The target is the Fe-S metabolism associated domain-containing protein from Chlamydia.

Target sequence: MILTTPSEHKACLEKQEKAVALLFPENFVKDTFYKQLLQIGRTAKPFPKEFLTKENLVLGCQSDLYLHGEFKNNAAFFFTYTEALISSGVAVLFSDIYSGETPETILTCKPLFFEKLSRHLSMGRSRGGESLFLNMQRIAVQYLARKT

Starting binder: MSEEEEFRERRKELAKEIVKFIEKKFGPKAADLFRKFLSGNAEFFLGKKSDPDDFSKLSKRNIKIVIDMLLELIPPDDPLYKRLKKFSDKFLR

Here is the predicted structure of the unmutated complex.
Amino acid sequence: MILTTPSEHKACLEKQEKAVALLFPENFVKDTFYKQLLQIGRTAKPFPKEFLTKENLVLGCQSDLYLHGEFKNNAAFFFTYTEALISSGVAVLFSDIYSGETPETILTCKPLFFEKLSRHLSMGRSRGGESLFLNMQRIAVQYLARKT
Amino acid sequence: MSEEEEFRERRKELAKEIVKFIEKKFGPKAADLFRKFLSGNAEFFLGKKSDPDDFSKLSKRNIKIVIDMLLELIPPDDPLYKRLKKFSDKFLR
Repeated sequence: MILTTPSEHKACLEKQEKAVALLFPENFVKDTFYKQLLQIGRTAKPFPKEFLTKENLVLGCQSDLYLHGEFKNNAAFFFTYTEALISSGVAVLFSDIYSGETPETILTCKPLFFEKLSRHLSMGRSRGGESLFLNMQRIAVQYLARKT
Repeated sequence: MSEEEEFRERRKELAKEIVKFIEKKFGPKAADLFRKFLSGNAEFFLGKKSDPDDFSKLSKRNIKIVIDMLLELIPPDDPLYKRLKKFSDKFLR
């Protein structure tokens, strides 16, 4: 079996590795992990108020989490909103990693960073992250269907 | 047949129909992309390899998200839409 990383995934995977390095440094301490996740959550981009709608609510999250995504020049731009501080950190990581990426990359580039991250989250937050990512992928599928 | 067994068998049949629909409507490159999408999500979230034509390893919630995504792509008058809608209404509510 030949293991390959498609070249179109390189930017996405590099962003994921940077997130892992930030959250899991060589001198990892669990307390720092949560503080860093809270700090990442504070960097959330402003969420457009017109998209705080039932249709944009990500089902399966313990707290209300909203997702909006749009494409410009075949590149995605994701926005998330939630008042739950740890969930905001998870959402910002997903949105930052997959913003700027093509719909093909969003559908095929695995969120390996979340595999490591989810081991330190409650089951509810892990399920919420999975649901968030699937809804980001849904937006990518919708975009591809409109192009063809 | 129990309801769980029916869910599993029906899911396998639907996966094959879905991939055929995608290939027919959007071409073989789109079908390959969709196979990779289904395989990647099942393997990643379940921690096991999966057949891209088999939804058995996804949670019901994640399966519902995928089904709803497909219902947005398929015309409501297509027999596949009706089968997916019926499946979702029976098993995923």

All structures and binding outcomes here are computed, not measured.

What does N62Q do in helix 4 of the binder?

Prediction: The substitution is predicted to be harmless, with no clear gain. The longer amide keeps the contact with target L134 and adds a hydrogen bond to target E130. The starting binder remains the template, the best design so far.

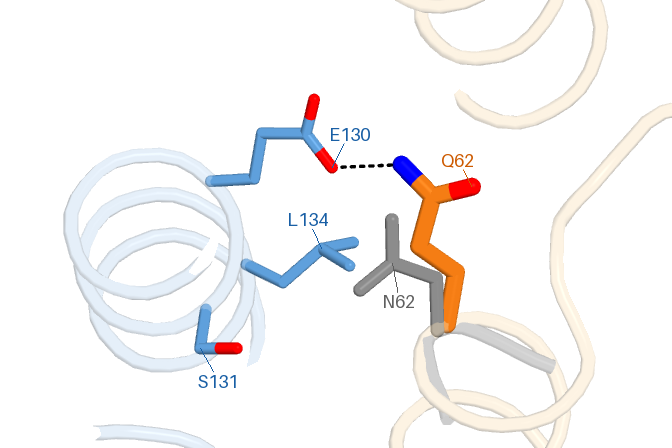
N62Q near target E130, S131 and L134, with the old side chain gray, the new one orange and target residues blue. Throughout, dashed lines are the polar contacts of just the one model drawn; only those that persist from model to model count as bonds in the text.

How does K36R+R61W+E72D compare?

Prediction: This variant is predicted to bind worse and is dropped. R36, in helix 2, still rests on target T108. In helix 4, D72 keeps the salt bridge to target R138 and hydrogen bond to target Q142, while W61 adds target L59 to its contact with G60. These contacts do not explain the decline.

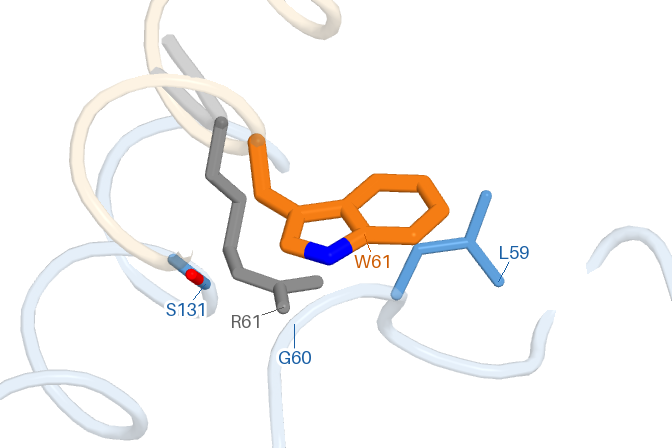
R61W near target L59, G60 and S131.

What about F37M+R61W+N62L?

Prediction: Predicted affinity decreases, so the template stays. Each new side chain keeps its predecessor's target partners: L107 and Q137 for M37, G60 for W61, and L134 for L62. Elsewhere, binder F26 loses target T148. Both weaker variants contain R61W, which makes it a suspect, though neither isolates it.

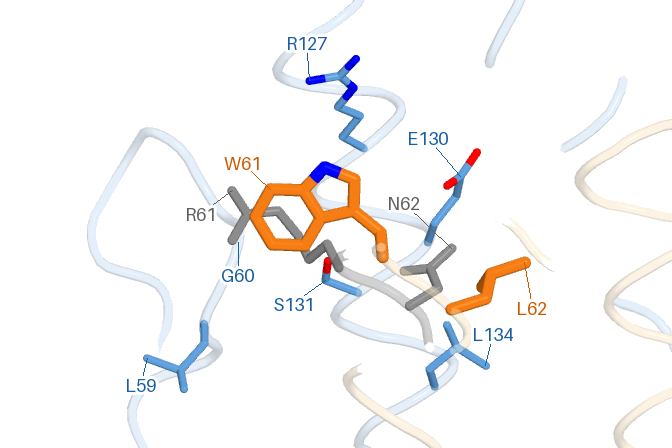
R61W+N62L near target L59, G60, R127, E130, S131 and L134.

Does R61Y+I67V+L73I, all in helix 4, change anything?

Prediction: Predicted affinity is about the same, and the variant is not kept. Y61 meets target G60 as arginine did, and position 67 has no lasting target contact either way. I73 only grazes target V141 and A145, where leucine sat against V141, while binder I65 picks up target N135.

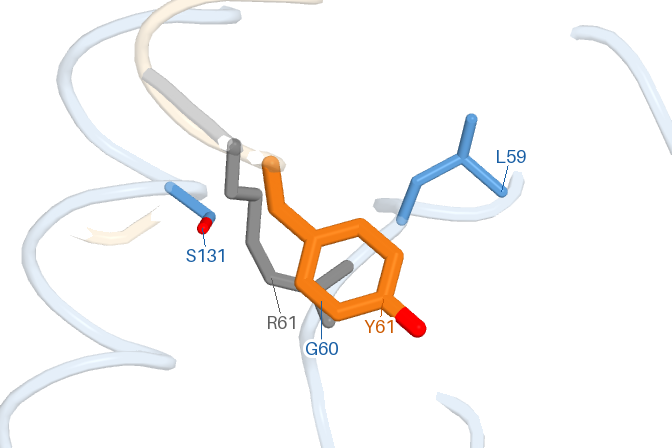
R61Y near target L59, G60 and S131.

What follows from G40A+E72D+L73I?

Prediction: The combination is predicted to strengthen binding and becomes the template. In helix 2, A40 puts a methyl group against target K110, which glycine hardly reached, and alanine also generally stabilizes helices. The shorter D72 keeps its bonds to target R138 and Q142 and now nestles against Q142. I73 covers target A145 as well as V141, although binder K36 slips from target T108. A snugger fit may be responsible, but no single substitution can claim the credit.

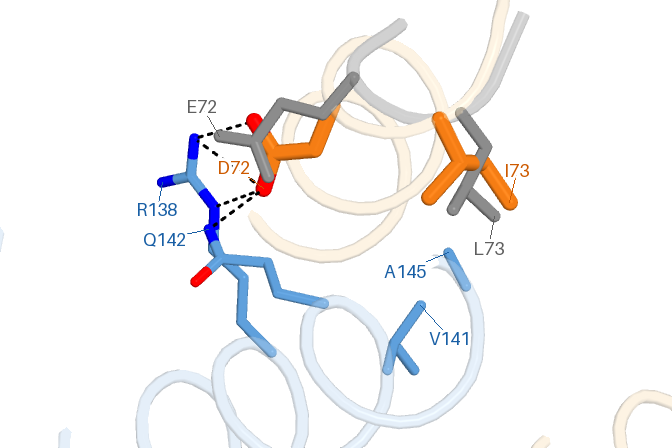
E72D+L73I near target R138, V141, Q142 and A145.

How does this template respond to K36R+N62L+P76K?

Prediction: The variant is predicted to bind better, and all three substitutions carry forward. R36 restores contact with target T108 and forms a salt bridge to target E8. L62 offers target L134 a nonpolar partner in place of an amide, and K76, in a loop, makes no lasting target contact. Meanwhile, binder R61 leaves target G60 to bond with the backbone of target R127 and pair with E130. The gain plausibly draws on both arginines finding acidic partners.

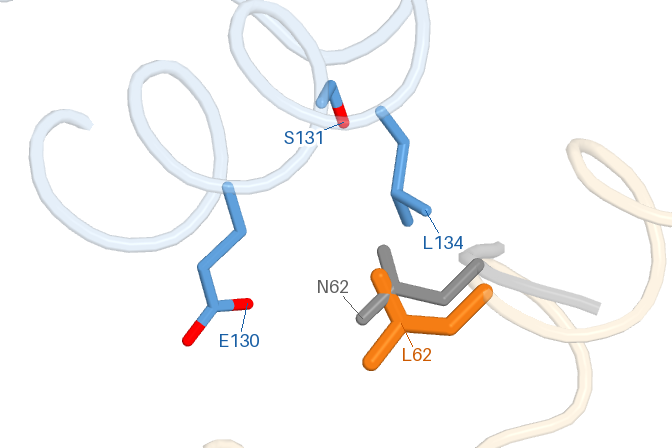
N62L near target E130, S131 and L134.

What is the effect of F45L+I63L+M69Q?

Prediction: Predicted affinity decreases sharply, leaving no reliable model of the complex, and the template stays. There, F45 in helix 2 lies against target E130 and L134, and M69 in helix 4 spans target L134, Q137, R138 and V141. I63 has no lasting target contact. Shrinking F45 or making position 69 polar could each disrupt this hydrophobic center.

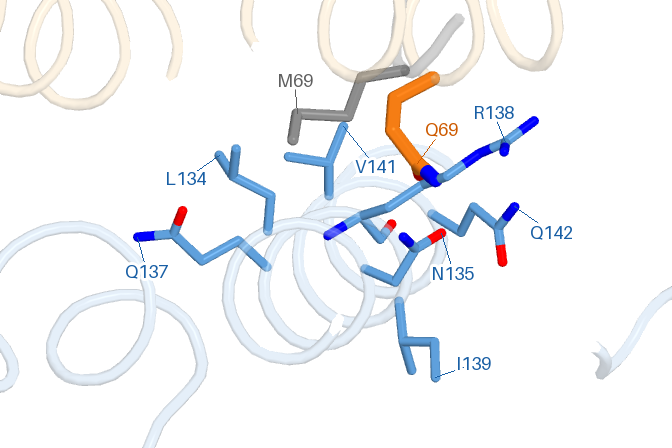
M69Q laid onto the template's pose, near target L134, N135, Q137, R138, I139, V141 and Q142.

What does R61W do on its own?

Prediction: It is predicted to weaken binding and is set aside. Despite the nearby positive charge of target R127, arginine bonds to that residue's backbone and to target E130 and S131. Tryptophan merely leans on S131, and binder I65 loses its contact there. The lost polar network probably matters, and its absence from the starting design may explain why tyrosine was tolerated earlier.

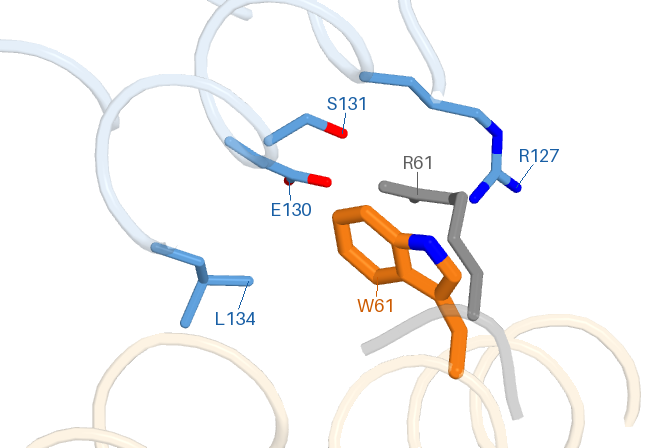
R61W near target R127, E130, S131 and L134.

Where does D32A+M69F+I73L lead?

Prediction: This variant is predicted to bind far worse and is discarded, with no dependable bound arrangement to inspect. D32, in helix 2, has no lasting target contact in the template, and leucine at 73 was already present at the start. Suspicion therefore falls on F69, whose rigid ring may not fit where flexible methionine lies between target L134 and V141.

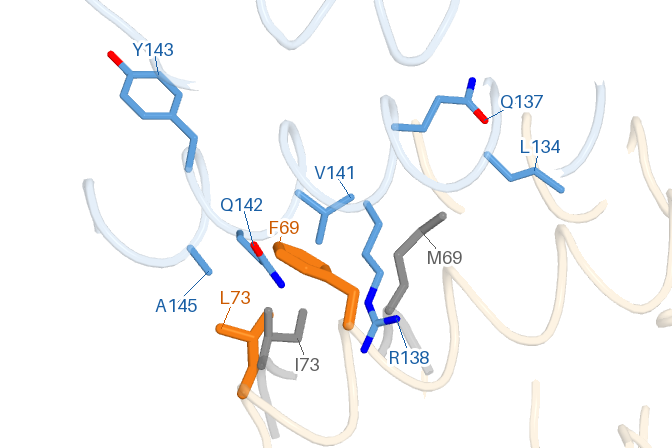
M69F+I73L laid onto the template's pose, near target L134, Q137, R138, V141, Q142, Y143 and A145.

How does helix 2 take L33H+E43G+F45V?

Prediction: The set is predicted to be very harmful and is dropped. The complex cannot be modelled with confidence, so only the template offers clues. Histidine replaces a leucine lying against target E104 and L107, glycine removes a salt bridge to target K110, and valine replaces the ring covering target L134. Any of these could contribute.

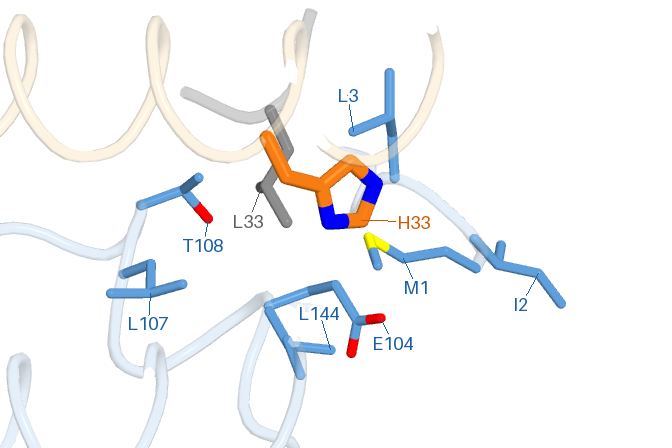
L33H near target M1, I2, L3, E104, L107, T108 and L144.

What happens with L62Q?

Prediction: Predicted affinity decreases greatly, so L62 stays. Glutamine again touches target L134 and hydrogen bonds to target E130. However, binder F45 loses target L134, and binder R61 loses its hydrogen bonds to target R127 and S131. Glutamine was a neutral replacement for asparagine in the starting design, but leucine now seems to support neighboring contacts that neither amide design shows.

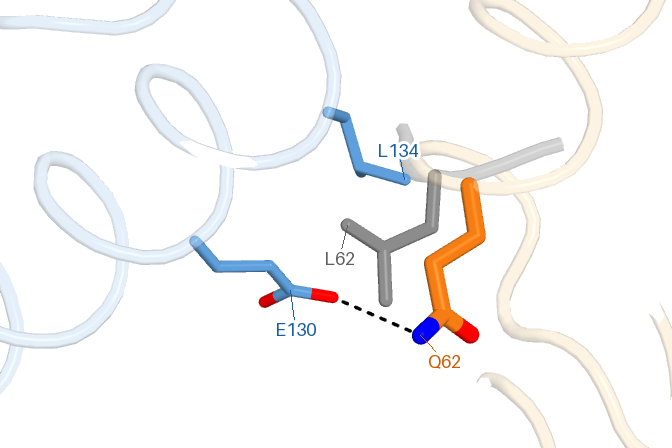
L62Q near target E130 and L134.

And F37M alone?

Prediction: This substitution is predicted to be helpful and joins the template. Methionine keeps the contact with target L107 but gives up Q137, while binder D68 gains contact with target R138. A slimmer, flexible side chain may let the helices settle better, though the contacts do not establish that. F37M appeared earlier in a weaker variant, showing how companions and context can hide a useful change.

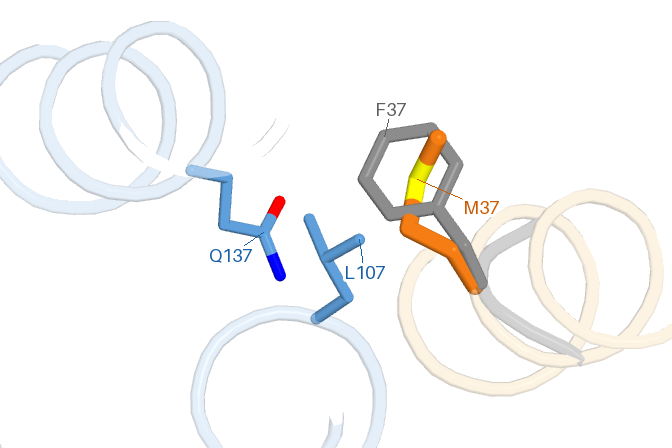
F37M near target L107 and Q137.

What does F45K bring?

Prediction: It is predicted to weaken binding severely and is not kept. Lysine forms a salt bridge with target E130 but abandons L134. Along helix 2, R36 loses its bridge to target E8, A40 loses target T108, and F44 loses target K110. The ring appears to seat this helix in a way the charge pair cannot, consistent with the poor predictions for variants containing L45 or V45.

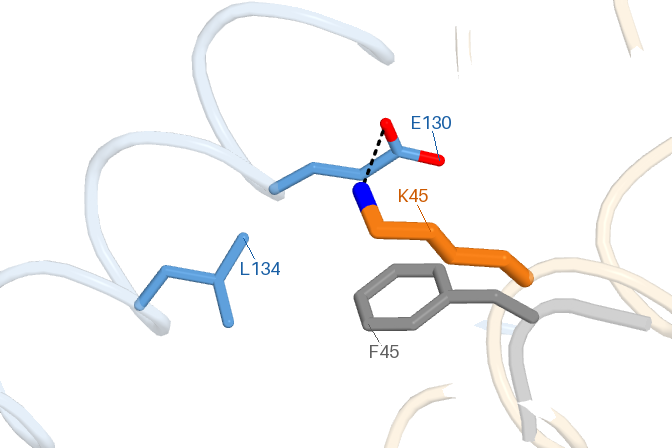
F45K near target E130 and L134.

How does M37F+A40V+D72E fare?

Prediction: The variant is predicted to bind worse, leaving the template unchanged. F37 regains target Q137, V40 touches target T108 and K110 as alanine did, and E72 keeps its polar bonds but fits less closely against target Q142. Binder F44, L62 and D68 lose contact with target L112, E130 and R138, respectively. Added bulk may hold the surfaces apart, but only position 37 has been tested alone.

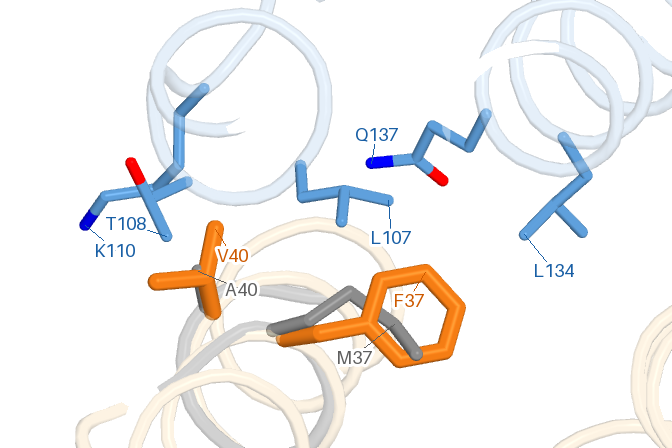
M37F+A40V near target L107, T108, K110, L134 and Q137.

What comes of R36W+E43D+R61A?

Prediction: Predicted affinity decreases steeply, no trustworthy complex emerges, and the variant is dropped. It removes the arginines that pair with target E8 and E130 and shortens the acid that reaches target K110. Losing these charged anchors together is a likely cause, though their shares cannot be separated.

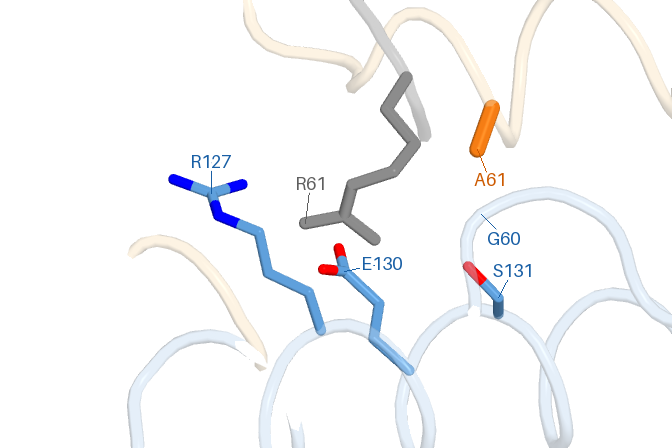
R61A near target G60, R127, E130 and S131.

The best design overall carries K36R+F37M+G40A+N62L+E72D+L73I+P76K. It has a confidently modelled interface and is predicted to bind far better than the starting binder.

Final binder: MSEEEEFRERRKELAKEIVKFIEKKFGPKAADLFRRMLSANAEFFLGKKSDPDDFSKLSKRLIKIVIDMLLDIIPKDDPLYKRLKKFSDKFLR

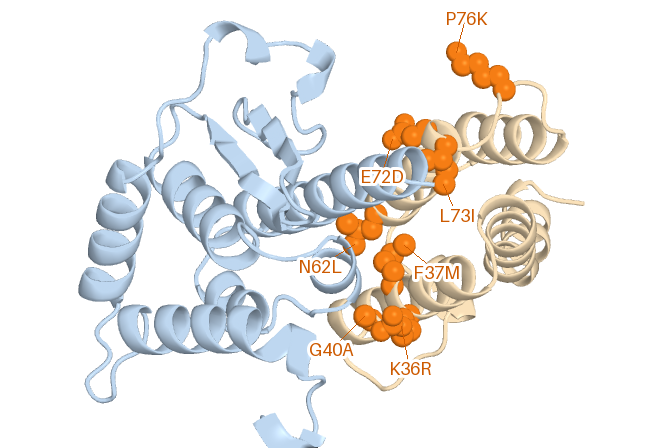
The final complex, with the target pale blue, the binder pale orange and side chains that differ from the start as orange spheres.

For this target, the predictions favor a hydrophobic center presented by binder helices 2 and 4. Aromatic F45 and nonpolar L62 meet target L134, alongside I65, while M69 and I73 extend the cover to target V141 and A145. L33 and flexible M37 meet target L107, small A40 fits by target T108 and K110, and F44 lies around target P111.

Around that center, the predictions favor complementary charges: binder R61 at target E130, R36 at target E8, E43 at target K110, and D68 and D72 at target R138. Single substitutions give the firmest support to F45, R61, L62 and M37, while the other preferences rest on combined changes or modelled contacts.

The predictions argue against tryptophan at binder position 61, phenylalanine at 37 and, less certainly, a polar or aromatic replacement for M69. Above all, they disfavor trading the nonpolar side chains at 45 and 62 for polar ones, even when that adds a bond to target E130.